A glutamate in a surface loop of the target, an alpha/beta hydrolase from Eubacteriales, meets the tip of a helix in an 82-residue minibinder. The structures here are computed, and every binding outcome is a prediction with no experiment behind it.

Target sequence: MKAIIGDLNINYIDEGQGPLLVMLHGWGSNIDLFSQVINFTRKGYHTVAMDMPGFGKSDEPKEPMNVDDYVNFVLDFIKTLYPEEKEIIFLGHSMGGRIIIKLASGIHDGRIESSFTIPKVILTDSAGIIPVKTEAQKKRTRRYKFYKNLITKTGIAKAFPGTLDALQKKFGSADYAAASQVMRQSLVKVVNEDLEPYMPSVTMPVLLIWGDKDTATPLSDGQKMEKLMPEAGLAVIEGAGHYSFIDNTYLFNKILGSFLGIGF

Starting binder: QRVRFYANEKNKGAEEVLLALLRAAKSDRDGRFIIEIYTRIDGKTRFRRWEVRPTPDPDTVEVREIDDDGRPTDRRKNLRLD

The predicted pose of the binder on its target:
């Protein structure tokens, strides 16, 4: 389905009936990743998932977006399509978790005015904690910064178009290397914000679901979120990676369904 | 397959998640996964450890405390769930 949200044409799924459940995907992903979870949750929930600005079949943003800009986008999406909803459950994967943490804490702290409340949250393999870098990663970052400054501050980028792009592709993650300039700037803004200070203000029941083989958002992050969020519990699926809802769909949906009150 | 659940033992929202996992264990009649429950004591790193198993009664689960060496203790109870 398509909808205009602000100036952006947004691709989304709207399936099932009942309480509203909104699903937010991670960076470099799209709503198709949630297909098996949506097929399950639509049995008891009005299930909605959107391709965020810059992903899937949705338009790219006009300017770089930080986490607060994505939060405001989600609020605009809900205000446009679901203005009558008074309670919304959120599920977030990876970056989608960053958005939910800031949204839920912002409502609690009075930073965000909202027409709805959030009775429950699910965070699966969620981002939001700044990783501790290894010495190899620190050295790689220092090398990148050196060459970036050389290219941008000496006129090399103007004399040899594409050198900055090539450097960024070489040193960046796969997500960074594939991204447009607007999305690269957005990625930097999103991943560099530490959300740990907001987590004590995420006060509703939270189901944290994690794979113990997740190397992108390690289990230690989920363990920290469980400590900081006053009403959270952490379920760890052994053998699952960063996409625990794919790696073990049966077990993921059984845990999720029990939390949501969907049969068996 | 194994699911490990971690929560502070005095956390009311975690009680809702814990109840959900107990119901999931009750419904897993085929024994396709083992649920282990770790309740954090007084906000410390130490946990009480529990193992959840189905019983012959389809409406109950057995919850048994596991010691630090990974061995079952005599502290067990059958819980009726809905």
């Amino acid at each position: 389905m398509k909808a205009i949200i602000g100036d952006l044409n947004i691709n989304y799924i709207d399936e099932g009936q009942g309480p509203l459940l909104v699903m937010l995907h991670g960076w470099g992903s799209n709503i198709d990743l949630f297909s098996q979870v949506i097929n399950f949750t639509r049995k008891g929930y009005h299930t909605v998932a959107m391709d965020m600005p810059g992903f899937g079949k949705s338009d790219e943003p006009k300017e770089p977006m930080n986490v607060d800009d994505y939060v405001n986008f989600v609020l605009d999406f809900i205000k446009t399509l679901y203005p009558e909803e008074k309670e919304i459950i959120f599920l977030g994967h990876s970056m989608g978790g960053r958005i939910i943490i800031k949204l839920a804490s912002g409502i609690h702290d009075g930073r965000i005015e909202s027409s709805f409340t959030i009775p429950k949250v699910i965070l699966t393999d969620s981002a939001g904690i700044i990783p501790v870098k290894t010495e190899a990663q620190k050295k790689r970052t220092r090398r990148y910064k050196f060459y970036k400054n050389l290219i941008t501050k000496t006129g090399i980028a103007k004399a040899f178009p594409g050198t900055l792009d090539a450097l960024q592709k070489k040193f960046g993650s796969a997500d960074y290397a594939a991204a447009s300039q607007v999305m690269r700037q957005s990625l930097v803004k999103v991943v560099n914000e530490d959300l740990e200070p907001y987590m004590p203000s995420v006060t509703m029941p939270v189901l944290l679901i994690w794979g113990d083989k997740d190397t992108a958002t390690p289990l230690s992050d989920g363990q920290k979120m469980e400590k900081l969020m006053p009403e959270a519990g952490l379920a760890v699926i052994e053998g699952a990676g960063h996409y625990s809802f794919i790696d073990n769909t049966y077990l993921f949906n059984k845990i999720l369904g029990s939390f949501l009150g969907i049969g068996f | 397959q194994r699911v490990r659940f971690y929560a502070n033992e005095k956390n009311k929202g975690a009680e809702e998640v814990l109840l959900a996992l107990l119901r999931a264990a009750k419904s897993d009649r085929d024994g396709r996964f083992i649920i282990e429950i770790y309740t954090r004591i007084d906000g410390k790193t130490r946990f009480r450890r529990w193992e959840v198993r189905p019983t012959p009664d389809p409406d109950t689960v057995e919850v048994r405390e596991i010691d630090d060496d990974g061995r079952p203790t005599d502290r067990r109870k059958n819980l009726r769930l809905d």

That glutamate is Glu231, and it hydrogen bonds to the backbone of binder Lys12 and Gly13. The binder's first strand pairs with the target strand carrying Leu234 and Val236, while its helix lies across target Leu207, Ile255 and Phe259. Each design makes replacements in the parent sequence, the best binder so far.

## Design 1: F5V

F5V is expected to leave the strength of the complex about unchanged. Binder Phe5, on the first strand, covers target Gly233, Leu234 and Ala235; valine reaches only Ala235. Binder Val17 picks up Gly233, which may compensate. The parent sequence stays.

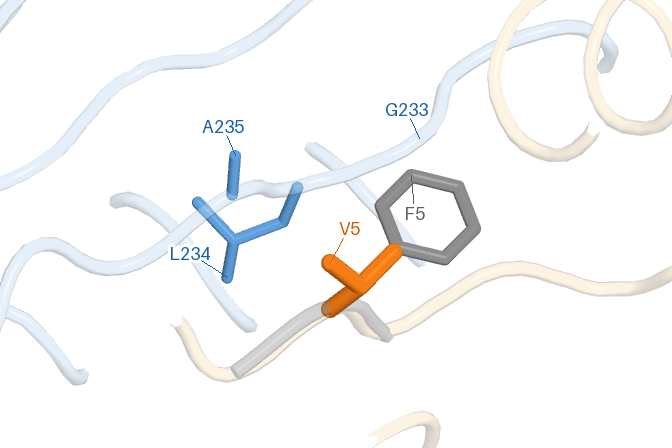
F5V beside target Gly233, Leu234 and Ala235, with the old side chain gray, the new one orange and the target blue. These views use one predicted model apiece and draw its polar contacts as dashes; the text goes by what most predictions agree on, which may be fewer bonds.

## Design 2: F5S+N11R+E16D

For this variant, predicted binding shrinks sharply. No reliable pose emerges to show new contacts. Serine removes the binder's ring at position 5, arginine displaces a loop asparagine that hydrogen bonds to the target backbone, and aspartate shortens the helix side chain paired with target Lys120. Their effects cannot be separated.

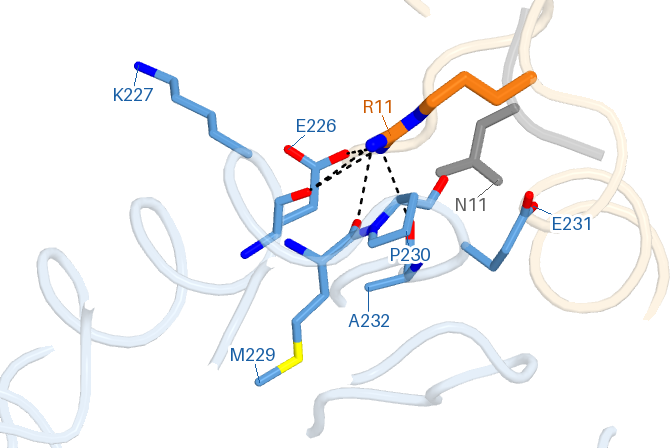
N11R near target Pro230, Glu231 and Ala232.

## Design 3: R4E+G13N+F33A

If R4E+G13N+F33A goes ahead, the parent sequence is predicted to be much the better binder. The variant cannot be placed with confidence. Binder Arg4 forms a salt bridge with target Asp212, which glutamate might repel. Asparagine could crowd the helix tip, and alanine removes a ring resting on target Tyr250, Leu251 and Lys254.

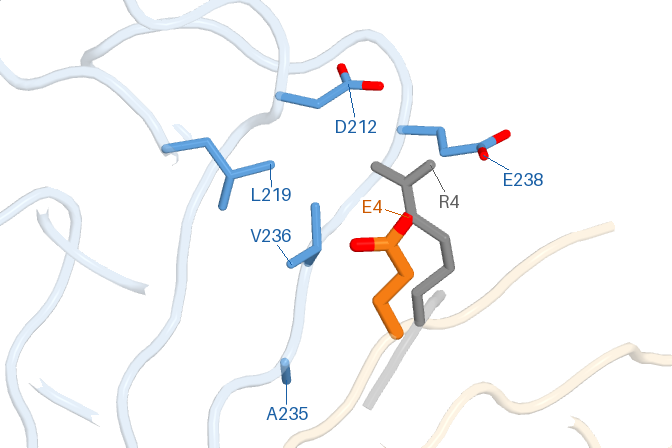
R4E overlaid on the parent's pose, near target Asp212, Val236 and Glu238.

## Design 4: R2K+R4N+A7F

This variant is predicted to bind far less avidly than the parent sequence. Its placement is uncertain. Binder Arg2 and Arg4 pair with target Glu238 and Asp212, and only position 2 keeps its charge. Phenylalanine also adds bulk where Ala7 grazes target Glu226, Ala232 and Gly233.

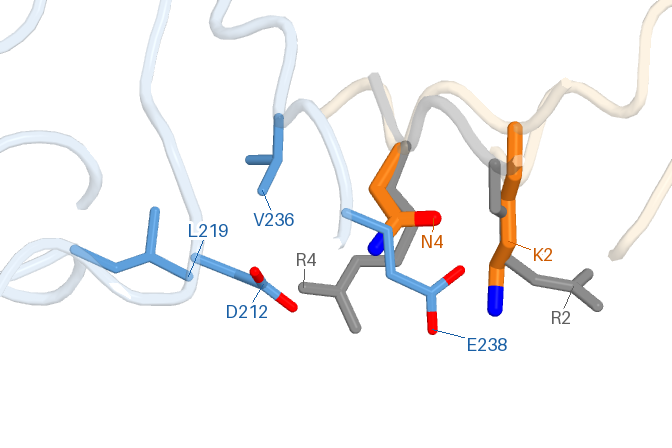
R2K and R4N near target Asp212, Val236 and Glu238.

## Design 5: R4M+N8T+G13T

Swapped into the parent sequence, R4M+N8T+G13T severely impairs predicted binding. No dependable pose results. Methionine keeps a long side chain at binder position 4 but cannot form a salt bridge. The branched threonines might disturb the backbone hydrogen bonds from Asn8 and Gly13 to target Glu226 and Glu231.

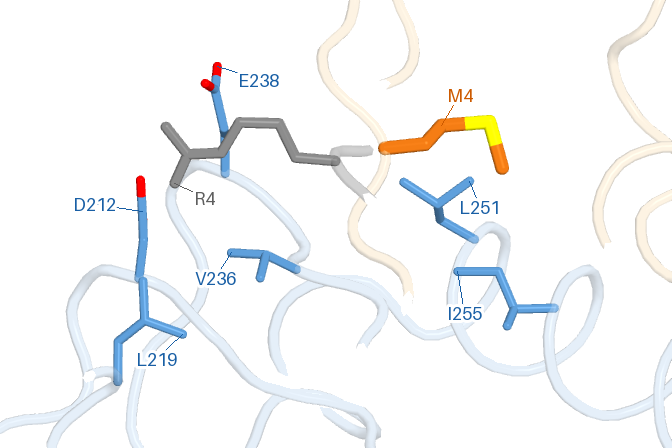
R4M overlaid on the parent's pose, near target Asp212, Val236 and Glu238.

## Design 6: R2K+R4N+A7E

R2K+R4N+A7E is expected to weaken the complex greatly. As in design 4, the binder finds no convincing position. The shared R2K+R4N pair is a suspect, although both phenylalanine and glutamate could simply be too large for binder position 7.

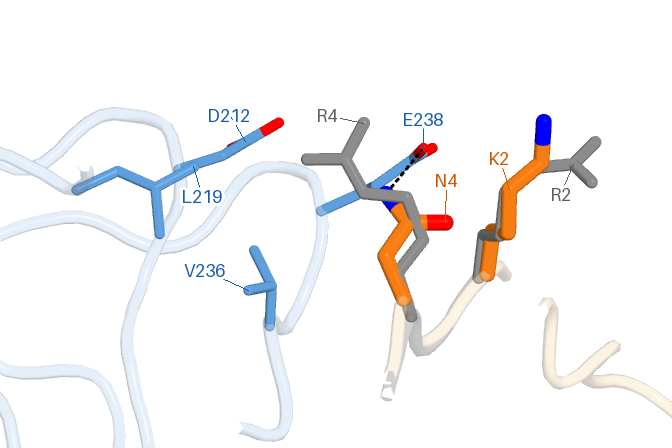
R2K and R4N beside target Asp212, Leu219, Val236 and Glu238.

## Design 7: Q1M

For the Q1M variant, predicted binding strength drops. Binder Gln1 hydrogen bonds to target Asn248, whereas methionine only brushes Leu251. The neighboring backbone hydrogen bond between binder Arg2 and target Glu238 also disappears, suggesting that the polar residue helps secure this end of the strand.

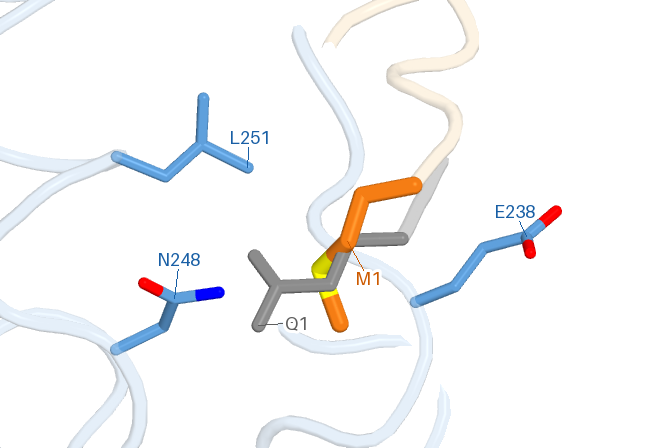
Q1M near target Glu238, Asn248 and Leu251.

## Design 8: N11R

If N11R goes ahead alone, the parent sequence is predicted to be outperformed by a wide margin. Binder Asn11 hydrogen bonds to the backbone of target Pro230 and Ala232; arginine gives up those bonds and lies against Pro230 and Glu231. Its positive charge may suit the acidic loop, though no salt bridge appears.

Binder Glu16 and Val17 gain contact with target Phe259 and Gly233, respectively, while the first strand loses some contacts. The loss in design 2 therefore probably involves its other replacements. N11R is carried forward.

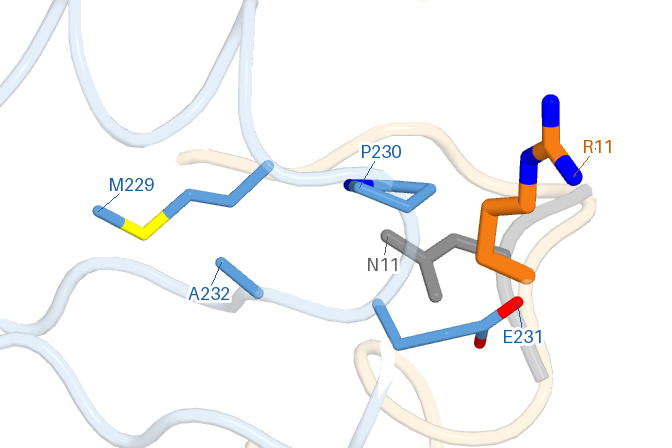
N11R beside target Pro230, Glu231 and Ala232.

## Design 9: R4K+L18F+S27T

This variant is predicted to bind more avidly than the parent sequence. Binder Lys4 keeps the backbone pairing and packing with target Val236 but loses arginine's salt bridges to Asp212 and Glu238. In the helix, Thr27 retains serine's hydrogen bonds to target Lys254 and loses contact with Phe264. Neither leucine nor phenylalanine at position 18 consistently touches the target.

These contacts do not explain the gain, and no single replacement can take credit. All three are carried forward.

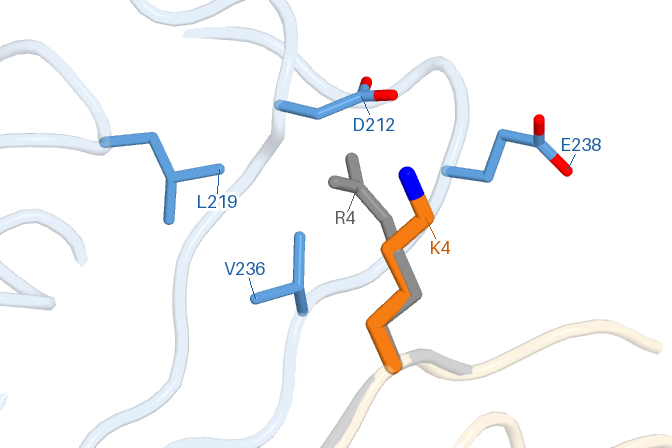
R4K near target Asp212, Val236 and Glu238.

## Design 10: V3I+Y6L+V17Y

Swapped into the parent sequence, V3I+Y6L+V17Y sharply reduces predicted binding. The pose is unresolved. Binder Val3 and Val17 sit on nonpolar target surfaces, at Ala235 and Leu251 and at Leu207, Gly233 and Phe259, so larger residues may not fit. Leucine also removes the Tyr6 ring from target Leu234 and Val236.

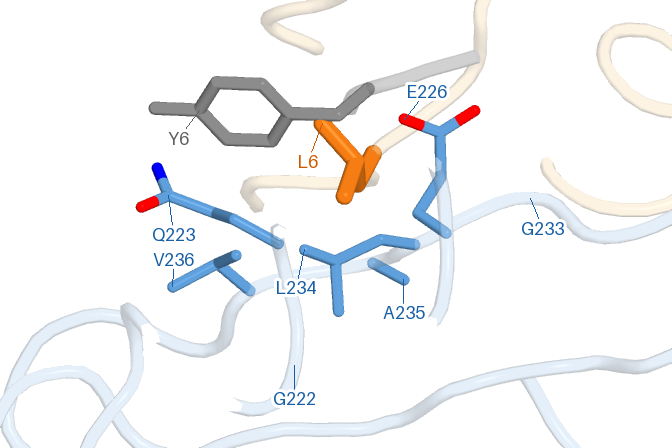
Y6L overlaid on the parent's pose, near target Leu234 and Val236.

## Design 11: V3I+F5Y+E16Q

V3I+F5Y+E16Q is expected to weaken the complex substantially. No trustworthy arrangement emerges. Isoleucine enlarges binder position 3, tyrosine adds a hydroxyl to the ring over target Gly233, and glutamine removes the charge paired with target Lys120. Any of these could contribute.

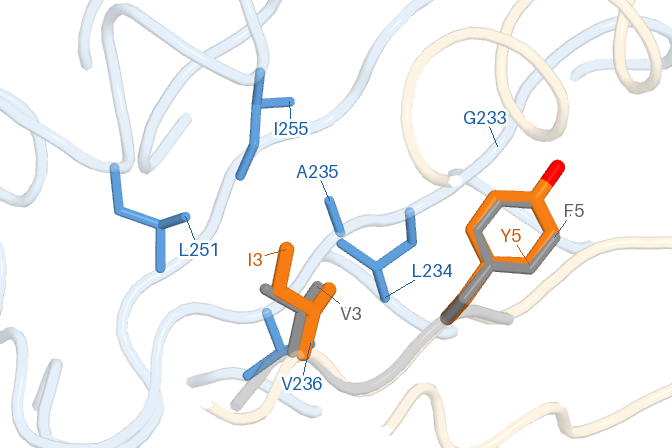
V3I and F5Y near target Gly233, Ala235, Leu251 and Ile255.

## Design 12: E16L

For the E16L variant, predicted binding strength persists. Binder Leu16 still rests on target Pro205 but loses glutamate's salt bridge to Lys120 and its contact with Phe259. That bridge seems dispensable, perhaps offset by a new one between binder Arg2 and target Glu238. The parent sequence stays.

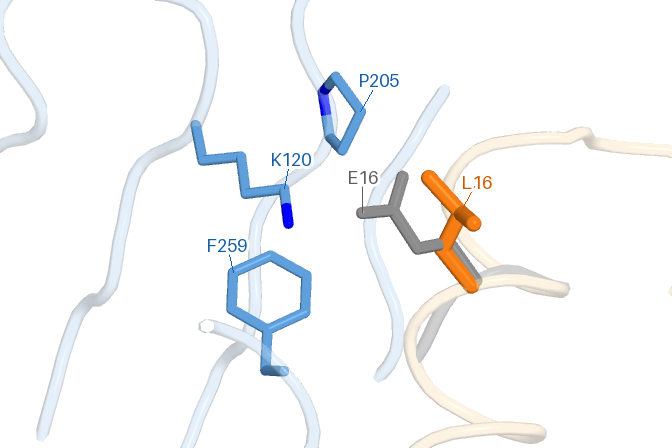
E16L beside target Lys120, Pro205 and Phe259.

## Design 13: R2L+A7I+E16I

If R2L+A7I+E16I goes ahead, the parent sequence is predicted to remain far stronger. The binder has no credible placement. Leucine puts a nonpolar group beside target Glu238, and isoleucine may crowd position 7. Losing the charge at binder position 16 is an unlikely sole cause given design 12, though isoleucine's branching could strain the helix.

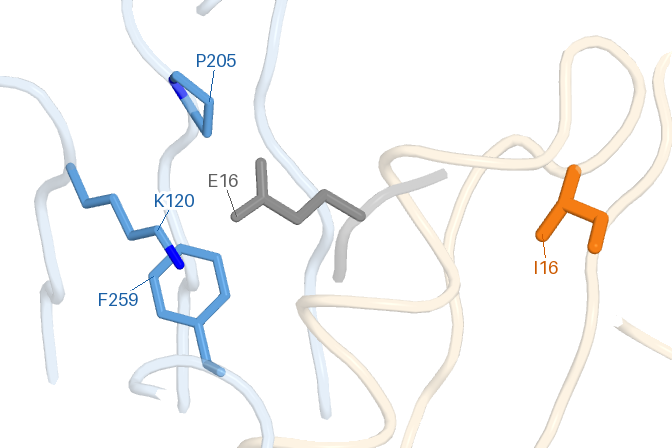
E16I overlaid on the parent's pose, near target Lys120, Pro205 and Phe259.

## Design 14: E36D

The E36D variant is expected to bind about as well as the parent sequence. Binder Glu36, on the second strand, has no lasting target contact. Aspartate sits near the like charge of target Glu238 at no evident cost, and is not adopted.

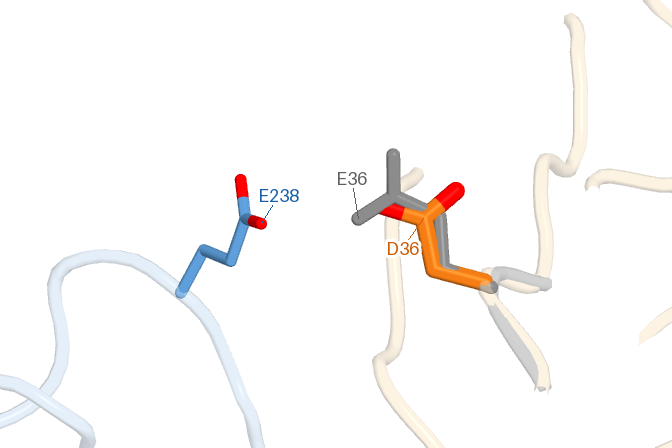
E36D near target Glu238.

## Design 15: Q1M+V3I+V17I

Swapped into the parent sequence, Q1M+V3I+V17I greatly impairs predicted binding. Binder Met1 settles against target Tyr250 and Leu251, and Ile3 adds Ile255 to valine's contacts. Along the helix, however, Ile17 loses target Gly233, Glu16 loses Pro205 and Phe259, and Ala24 loses Ile255. The added bulk may unseat the helix, although Q1M was already unfavorable alone in an earlier parent.

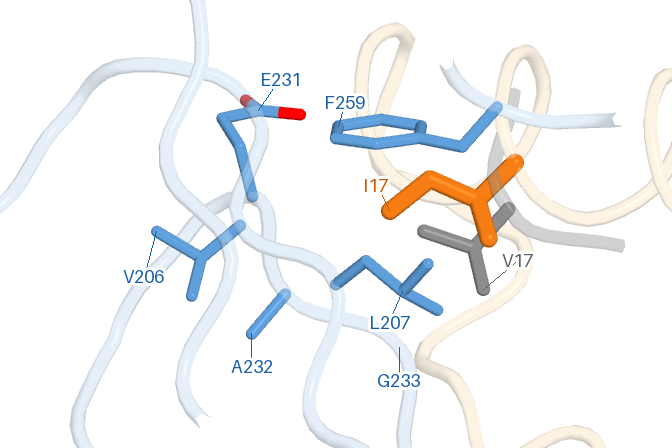
V17I near target Leu207, Gly233 and Phe259.

## Design 16: A7F+N8S+G13S

A7F+N8S+G13S is expected to weaken the complex drastically. Its geometry is uncertain. Binder Asn8 and Gly13 use their backbones to bond with target Glu226 and Glu231, and such close approaches may tolerate little change in shape. Phenylalanine at position 7 could equally be responsible.

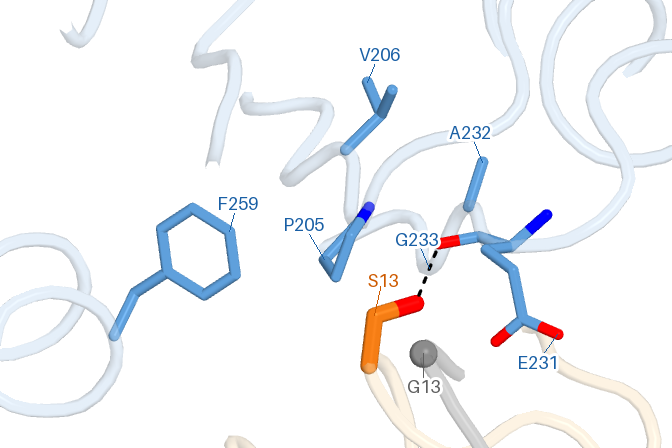
G13S near target Glu231, Ala232 and Gly233.

## Design 17: Q1R+A14I+A20E

For this variant, predicted binding falls steeply. No well-defined complex results. Binder Ala20 fits against target Ser258 and Phe259, where glutamate might bury a charge. Isoleucine enlarges Ala14 beside the target's Glu231 loop, and arginine replaces a glutamine that now makes only glancing contact.

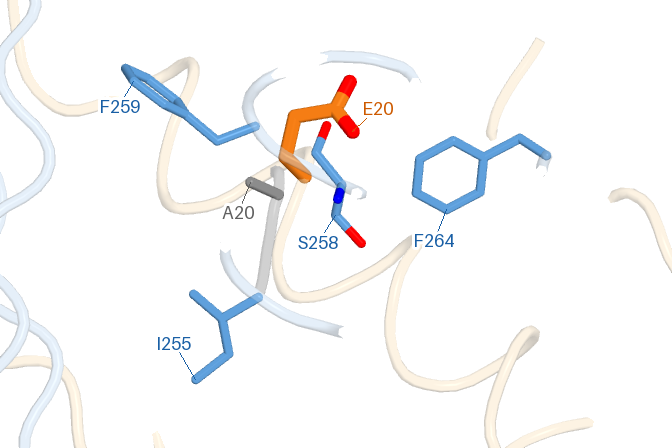
A20E overlaid on the parent's pose, near target Ile255, Ser258 and Phe259.

## What the predictions favor

The best binder is design 9, carrying R4K+N11R+L18F+S27T. It is predicted to bind far better than the starting sequence, with a confidently modelled interface.

Final binder: QRVKFYANEKRKGAEEVFLALLRAAKTDRDGRFIIEIYTRIDGKTRFRRWEVRPTPDPDTVEVREIDDDGRPTDRRKNLRLD

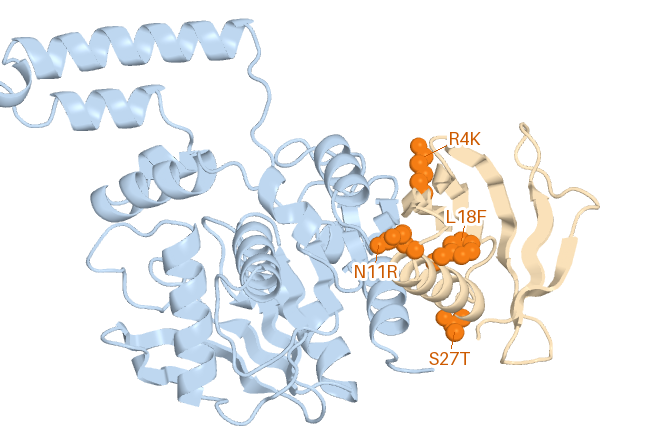
The final complex, with the target pale blue, the binder pale orange and side chains that differ from the start as orange spheres.

The predictions favor a binder strand paired with target Val236 and Leu234 through positions 4 and 6, with a positive side chain at 4 and tyrosine retained at 6. Arginine at 11, against target Pro230 and Glu231, is the clearest single gain. Compact nonpolar residues carry much of the packing: binder Val3 on target Ala235 and Leu251, and Val17 and Ala20 on Phe259. At the edges, binder Thr27 hydrogen bonds to target Lys254, and Arg40 pairs with Glu226.

Valine at binder position 5, leucine at 16 and aspartate at 36 each appear tolerated. The predictions disfavor methionine at 1, acidic or uncharged residues at 4, and added bulk at 3, 7, 13, 17 and 20. Apart from Q1M, these cautions come from combined replacements, so they remain tentative for any one position.